Designing a nanobody against a phage protein

Target, a phage protein: MDQKQTAMRNKQRERQQRGDDFQAEIRRSWREIPNVWRMRIADGAGATRPGDEIVLTPEVNILAEMKRTESRRFSLDYMRPNQILGLRDFDQIIDRNLGLVFISFLNDSKGLDEAYAFRLITALIHMKKRNVNHIKLEEFQNQTVPCVLLPRLTYHEPSYDLSGVLTCYKSL

Starting nanobody, numbered sequentially rather than by an antibody scheme: QVQLVESGGGLVQPGGRLRLSCAASGFTSRIFWMQWYRQSPGTERELVAAISSSGRNIDYGDSVKGRFTISRDNAKTTVYLEMNSLKPEDTATYYCSALDYLSEYWGRGTQVTVSS

In silico complex, binder last:
Amino acid sequence: MDQKQTAMRNKQRERQQRGDDFQAEIRRSWREIPNVWRMRIADGAGATRPGDEIVLTPEVNILAEMKRTESRRFSLDYMRPNQILGLRDFDQIIDRNLGLVFISFLNDSKGLDEAYAFRLITALIHMKKRNVNHIKLEEFQNQTVPCVLLPRLTYHEPSYDLSGVLTCYKSL
Amino acid sequence: QVQLVESGGGLVQPGGRLRLSCAASGFTSRIFWMQWYRQSPGTERELVAAISSSGRNIDYGDSVKGRFTISRDNAKTTVYLEMNSLKPEDTATYYCSALDYLSEYWGRGTQVTVSS
């Protein structure tokens, strides 16, 4: 077996594990919020599922997609077409439905560990106006794009404070 | 006016090969994904292959991995599907699809028939 092929497979496993970790951290975070009903959307054959999780709360219904990157930007290339369409279509059914992306910027070698939630439709409009396929980390940090900071909680198992999603969703 | 025009379909024997083309025109905004779907009568439309605008992100349906290759010509907004080792199960209408920021566009389809 070619050493380059083995190295590429190992890097792909690490990226998958990092994404799985973020999904688990977000799922754990919802346990700390009362009156939340949620269901994971199981992986199907091919790229057909509309998102990772459905979350129902008294305030809002969420179709959530979780992404993790080592880079300093969210790229629309991280989203498969059925995820984009799924979140968009869910968001457009009724006013209380939101298609949200939870993005983790995690790069240990550069001391980067930040996470945000944003509404996909708002982000698409933002990127379209600027004719770009990405949103830079500093645009999340300075709120140039509507988003909610997800503070990390570490005193037990790793998780996030998701309360801002429920208190600030109207600004998304 | 947005148009997606497929070409290259036809009749081919099992084990044969075909190359499908999809030319995109009339877009005023960026196209982020171009895709091939296929559908046989009585079935749901299924993803065959997808390629991002950068060309760096590629997906294949499980049934075509290793046999089909998607590529794109960034200069002409054209996407290709190289189909090798064709099987009777690959018989379908093949549709080109494009996704800009908010809108999904579809071509009219091209027929591929794999029969001895």

All structures and binding effects here are computer predictions, not measurements.

1. Do L99I and L102A, both in CDR3, make the nanobody stick better to the target? Prediction: no, binding stays roughly where it was. I99 keeps contact with target P81 and L85 but loses I84. A102 no longer reaches target L124, yet retains its backbone hydrogen bond to R88, which needs no particular side chain. The starting sequence remains the working design.

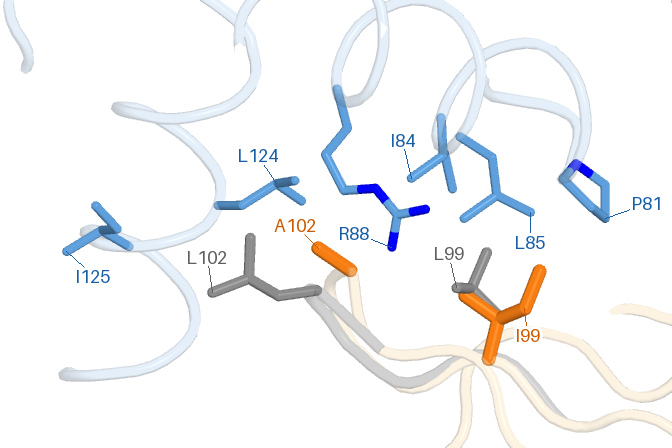
L102A and L99I near target P81, I84, L85, R88 and L124, with old side chains gray, new ones orange and target residues blue. The close-ups each come from a single predicted structure, whose polar contacts are dashed; the text goes by what most predictions agree on, which may be fewer bonds.

2. Do S53G in CDR2 and L102F leave binding better or worse? Prediction: neither, it looks about equal. G53 gives up the serine's glancing contact with target D77 and N133, while the larger F102 reaches beyond target L124 to I125 and K128. The effects may be small or may cancel, and neither substitution is kept.

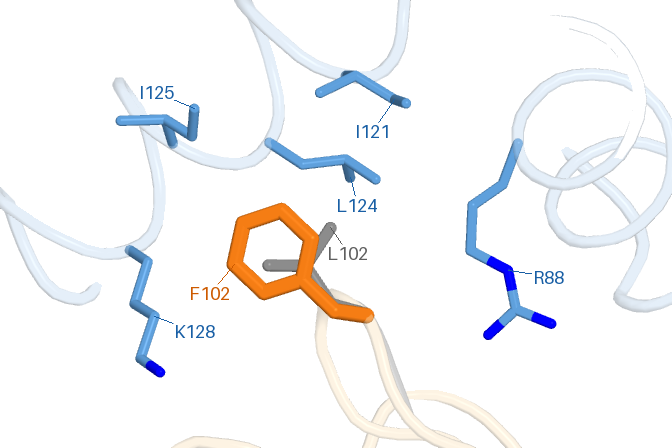
L102F beside target R88, L124, I125 and K128.

3. Should D59E in CDR2 with E104K in CDR3 count as a gain-of-binding variant? Prediction: no, it loses binding. E59 preserves the salt bridge to target R80, and K104 still rests against target L85, so the contacts do not explain the loss. The longer acid or the reversed charge could be responsible. Both are dropped.

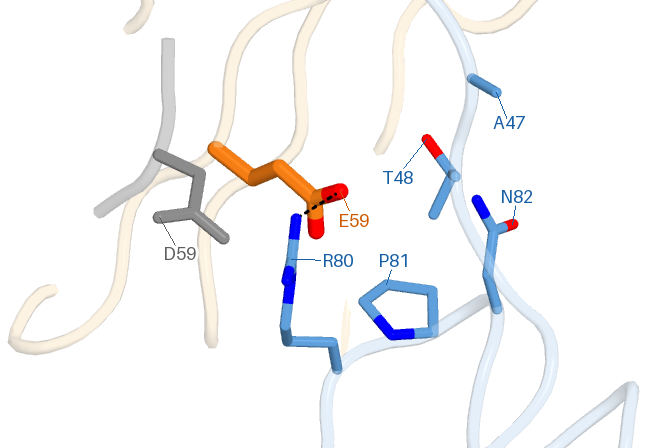
D59E beside target R80 and P81.

4. Does W33M in CDR1, together with E104V, tighten the hold on the target? Prediction: no, binding is little changed. W33 lies against target M79, R80 and P81 and hydrogen-bonds to the M79 backbone. Methionine forfeits that bond and touches P81 and I84, while V104 only grazes target L85 and R88. New packing, including binder A50 against target P81, may compensate. The working design stands.

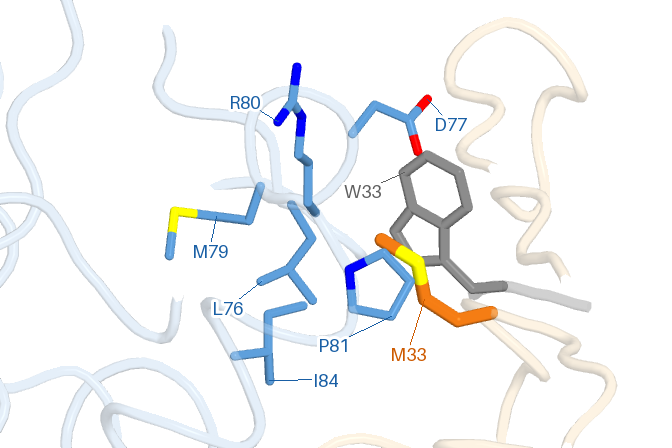
W33M among target M79, R80, P81 and I84.

5. Is binding stronger or weaker with S53N, Y101L and L102V? Prediction: much weaker. No reliable bound arrangement emerges, so the new contacts are unknown. In the working design, Y101 of CDR3 nestles against target L76, M127 and K128 and hydrogen-bonds to the backbones of M127 and V132. Leucine has neither its ring nor its hydroxyl, making this a plausible cause, though the other substitutions may contribute. All are discarded.

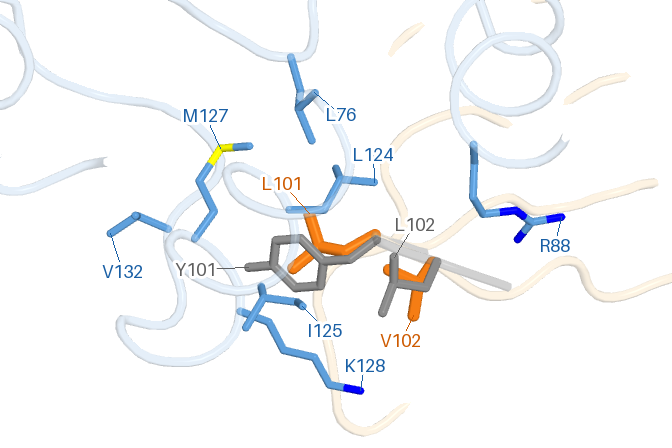
Y101L and L102V with target L76, R88, L124, M127, K128 and V132.

6. Does the variant with S52G in CDR2 and Y101N gain binding? Prediction: no, it loses a great deal, and again the binder cannot be placed with confidence. S52 only brushes target D77, which points suspicion toward Y101N. Asparagine can form hydrogen bonds, but is probably too short to fill the tyrosine's place. Neither is kept.

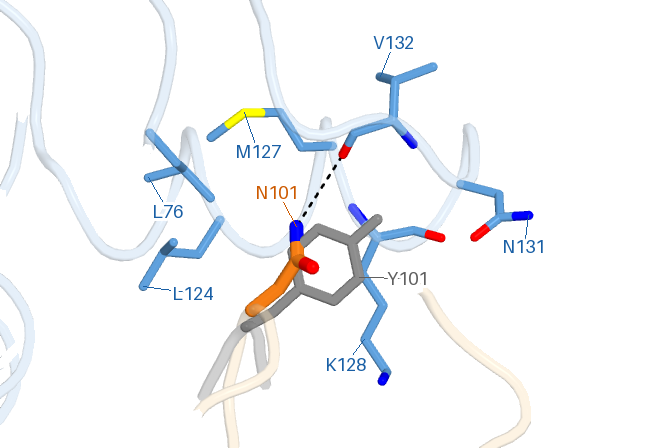
Y101N with target L76, M127, K128 and V132.

7. Do F32D and Q35L, both in CDR1, help the nanobody stick? Prediction: no, binding is far worse, with no trustworthy model of the complex. F32 lies against target L76 and N133, and Q35 against target P81. A charge beside the nonpolar L76 may be costly, as may losing the glutamine's polar tip, but the two cannot be separated. The working design is unchanged.

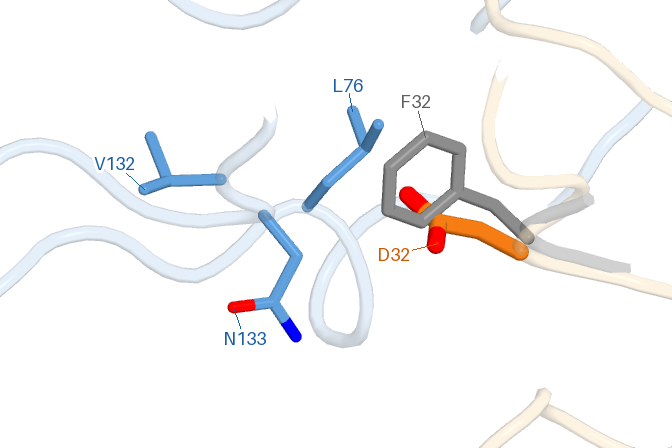
F32D near target L76, V132 and N133, with the variant laid onto the earlier design's pose.

8. Do N57R in CDR2 and L102D leave binding better or worse? Prediction: better. Like the asparagine, R57 hydrogen-bonds to the backbone of target D77, and it adds a bond to the Y78 backbone, despite lying near the positive K67 and R80. D102 keeps the leucine's contacts, packs against target R88 and forms a salt bridge with K128. Either added polar interaction could account for the gain. Both substitutions enter the working design.

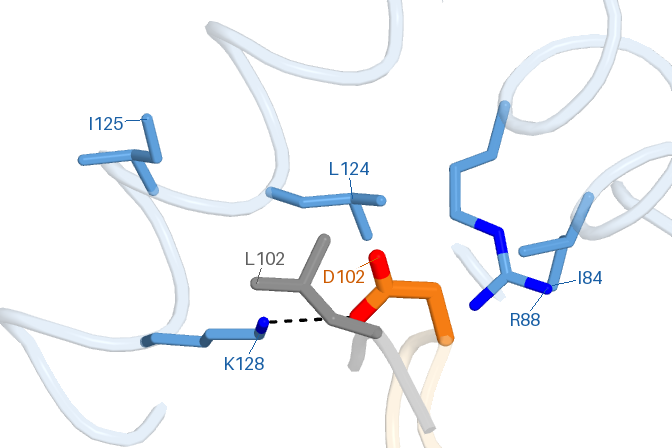
L102D beside target R88, L124 and K128.

9. Should R30I in CDR1 with S103N in CDR3 be considered a gain in binding? Prediction: no, it is neutral. Neither original residue holds a lasting target contact. I30 now meets target N131 and V132, and N103 skims R88. However, binder Y101 slips away from target L76 and L124, and binder S53 loses a hydrogen bond to target D77, perhaps offsetting the new packing. The pair is set aside.

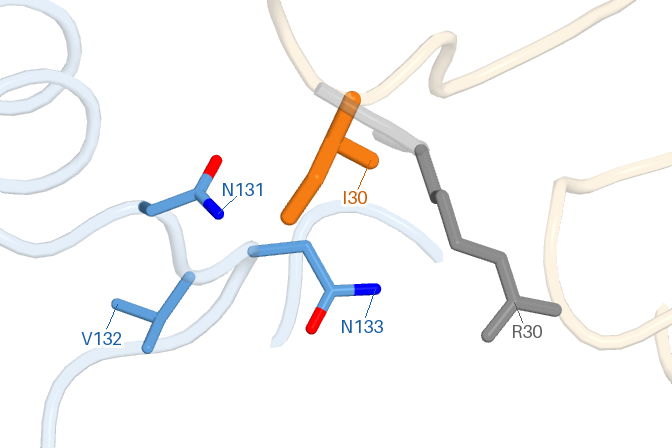
R30I near target N131, V132 and N133, with the old binder laid onto the new pose.

10. Do I31W in CDR1 and L99W make the nanobody bind more tightly? Prediction: no, binding is much worse. W31 reaches target N131, V132 and N133, where isoleucine had no stable contact. W99 keeps target P81 and L85 but loses I84, while binder Y101 leaves target L124 and binder E104 leaves target L85. Tryptophan may be too bulky for CDR3 to sit well against these helices, though W31 could also be at fault. Neither is retained.

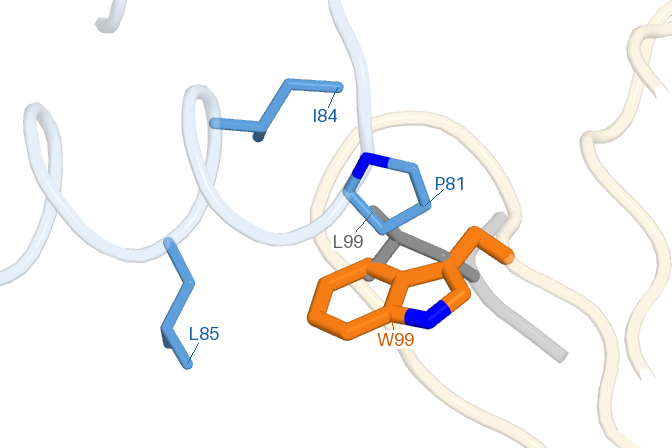
L99W against target P81, I84 and L85.

11. Is binding better or worse with F32G, D102F and E104L? Prediction: better. F32 has no persistent target contact in the working design, and glycine makes none either. F102 trades the salt bridge for packing against target L124, I125 and K128, keeping the backbone bond to R88. L104 gives target L85 a nonpolar partner in place of an acid. Binder R30 also engages target N131 and N133. A better hydrophobic match is plausible, but F102 brought no net gain in variant 2, and no substitution can be credited alone. All three join the working design.

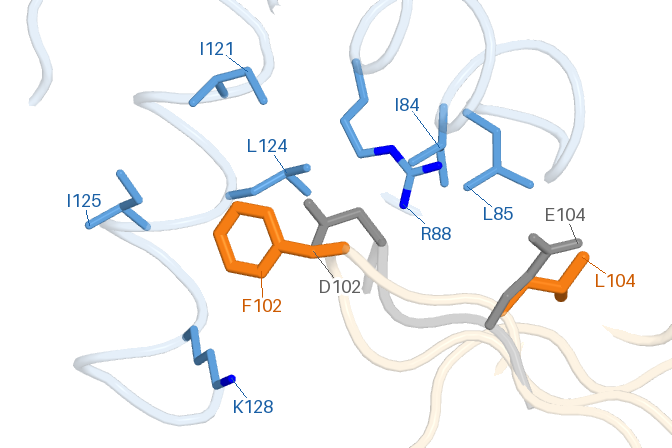
D102F and E104L beside target L85, R88, L124, I125 and K128.

12. Is S54A in CDR2 with Y101N a gain-of-binding variant? Prediction: no, it loses binding heavily. A54 lacks the hydroxyl that bonds to target D77, though its backbone reaches that residue instead. N101 touches only target K128, giving up L76, L124, M127 and the hydrogen bond to the V132 backbone. Every replacement of Y101 has accompanied a large predicted loss, suggesting an anchoring role, although it is never changed alone. Both substitutions are dropped.

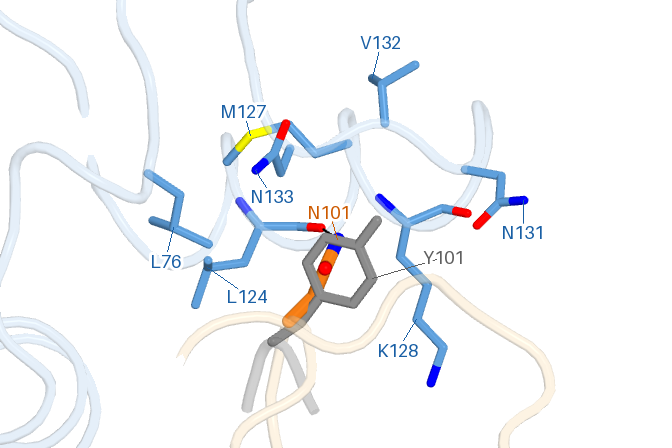
Y101N among target L76, L124, M127, K128 and V132.

13. Do S52V and S54L improve the nanobody's grip? Prediction: no, they weaken it greatly. Both serines hydrogen-bond to target D77 in the working design. V52 merely packs against it, and L54 makes no consistent contact. Nonpolar side chains cannot donate hydrogen bonds to a carboxylate, which probably explains the loss. The serines stay.

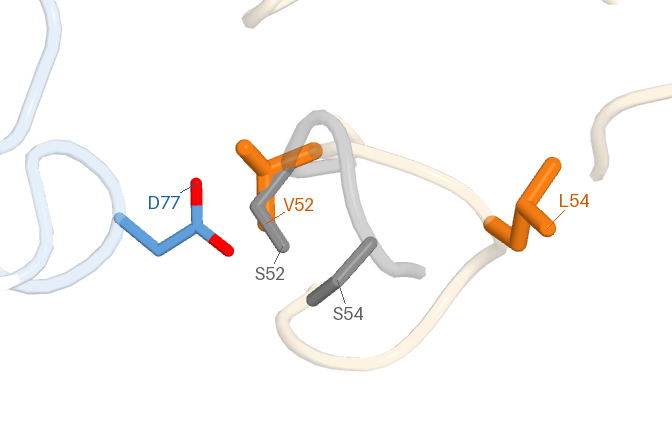
S52V and S54L beside target D77.

14. Do R30F and S103A leave binding stronger or weaker? Prediction: neither, it looks about the same. F30 keeps the arginine's packing against target N133 and the bond from its own backbone to N131, losing only the side-chain bond to the N131 backbone. Position 103 just grazes target R88 with either residue. Both positions seem tolerant, and the working design stands.

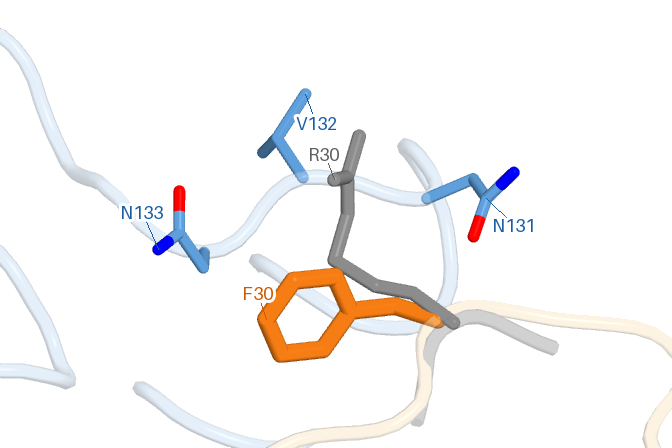
R30F near target N131, V132 and N133.

15. Should R30I with L99I count as a gain-of-binding variant? Prediction: yes, it gains binding. I30 keeps its backbone bond to target N131 and packs against N131 and V132 rather than N133. I99 holds target I84 and L85 but releases P81. Binder R57 exchanges its bond to the target D77 backbone for packing on Y78. Each substitution appeared earlier in a neutral variant, so the benefit may depend on their pairing or on the intervening changes. Both are kept.

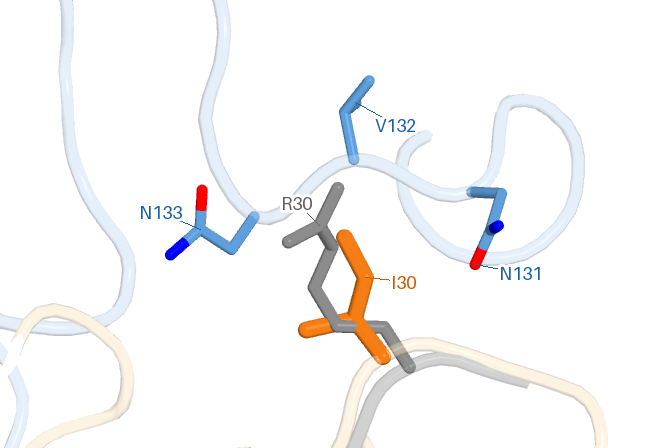
R30I beside target N131, V132 and N133.

The best design carries R30I, F32G, N57R, L99I, L102F and E104L. It is predicted to bind far better than the starting nanobody, with a confidently modelled interface.

Final sequence: QVQLVESGGGLVQPGGRLRLSCAASGFTSIIGWMQWYRQSPGTERELVAAISSSGRRIDYGDSVKGRFTISRDNAKTTVYLEMNSLKPEDTATYYCSAIDYFSLYWGRGTQVTVSS

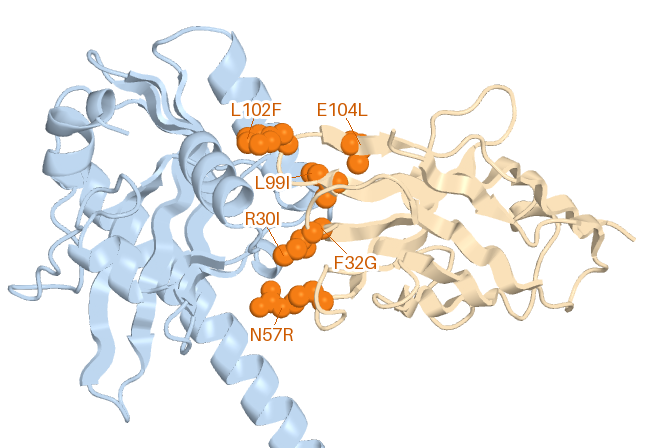
The final complex, with the target pale blue, the binder pale orange and side chains that differ from the start as orange spheres.

The predictions favor a tyrosine at binder position 101, packed among target L76, L124, M127, K128 and V132 and hydrogen-bonded to the V132 backbone. Around it they favor nonpolar side chains: isoleucine at 99 and leucine at 104 on the target's I84–L85 patch, phenylalanine at 102 against L124, I125 and K128, and isoleucine at 30 by N131 and V132. Position 102 also accepts an aspartate that pairs with target K128.

CDR2 appears to need polar residues: serines at 52 and 54 for target D77, D59 for target R80, and arginine at 57 beside target Y78. Binder W33 and Q35 cover target P81, although methionine seems tolerated at 33.

The predictions argue most strongly against replacing Y101 or making both 52 and 54 nonpolar. They also disfavor F32D with Q35L, tryptophans at 31 and 99, and D59E with E104K, though these warnings apply to the pairs rather than to either member alone.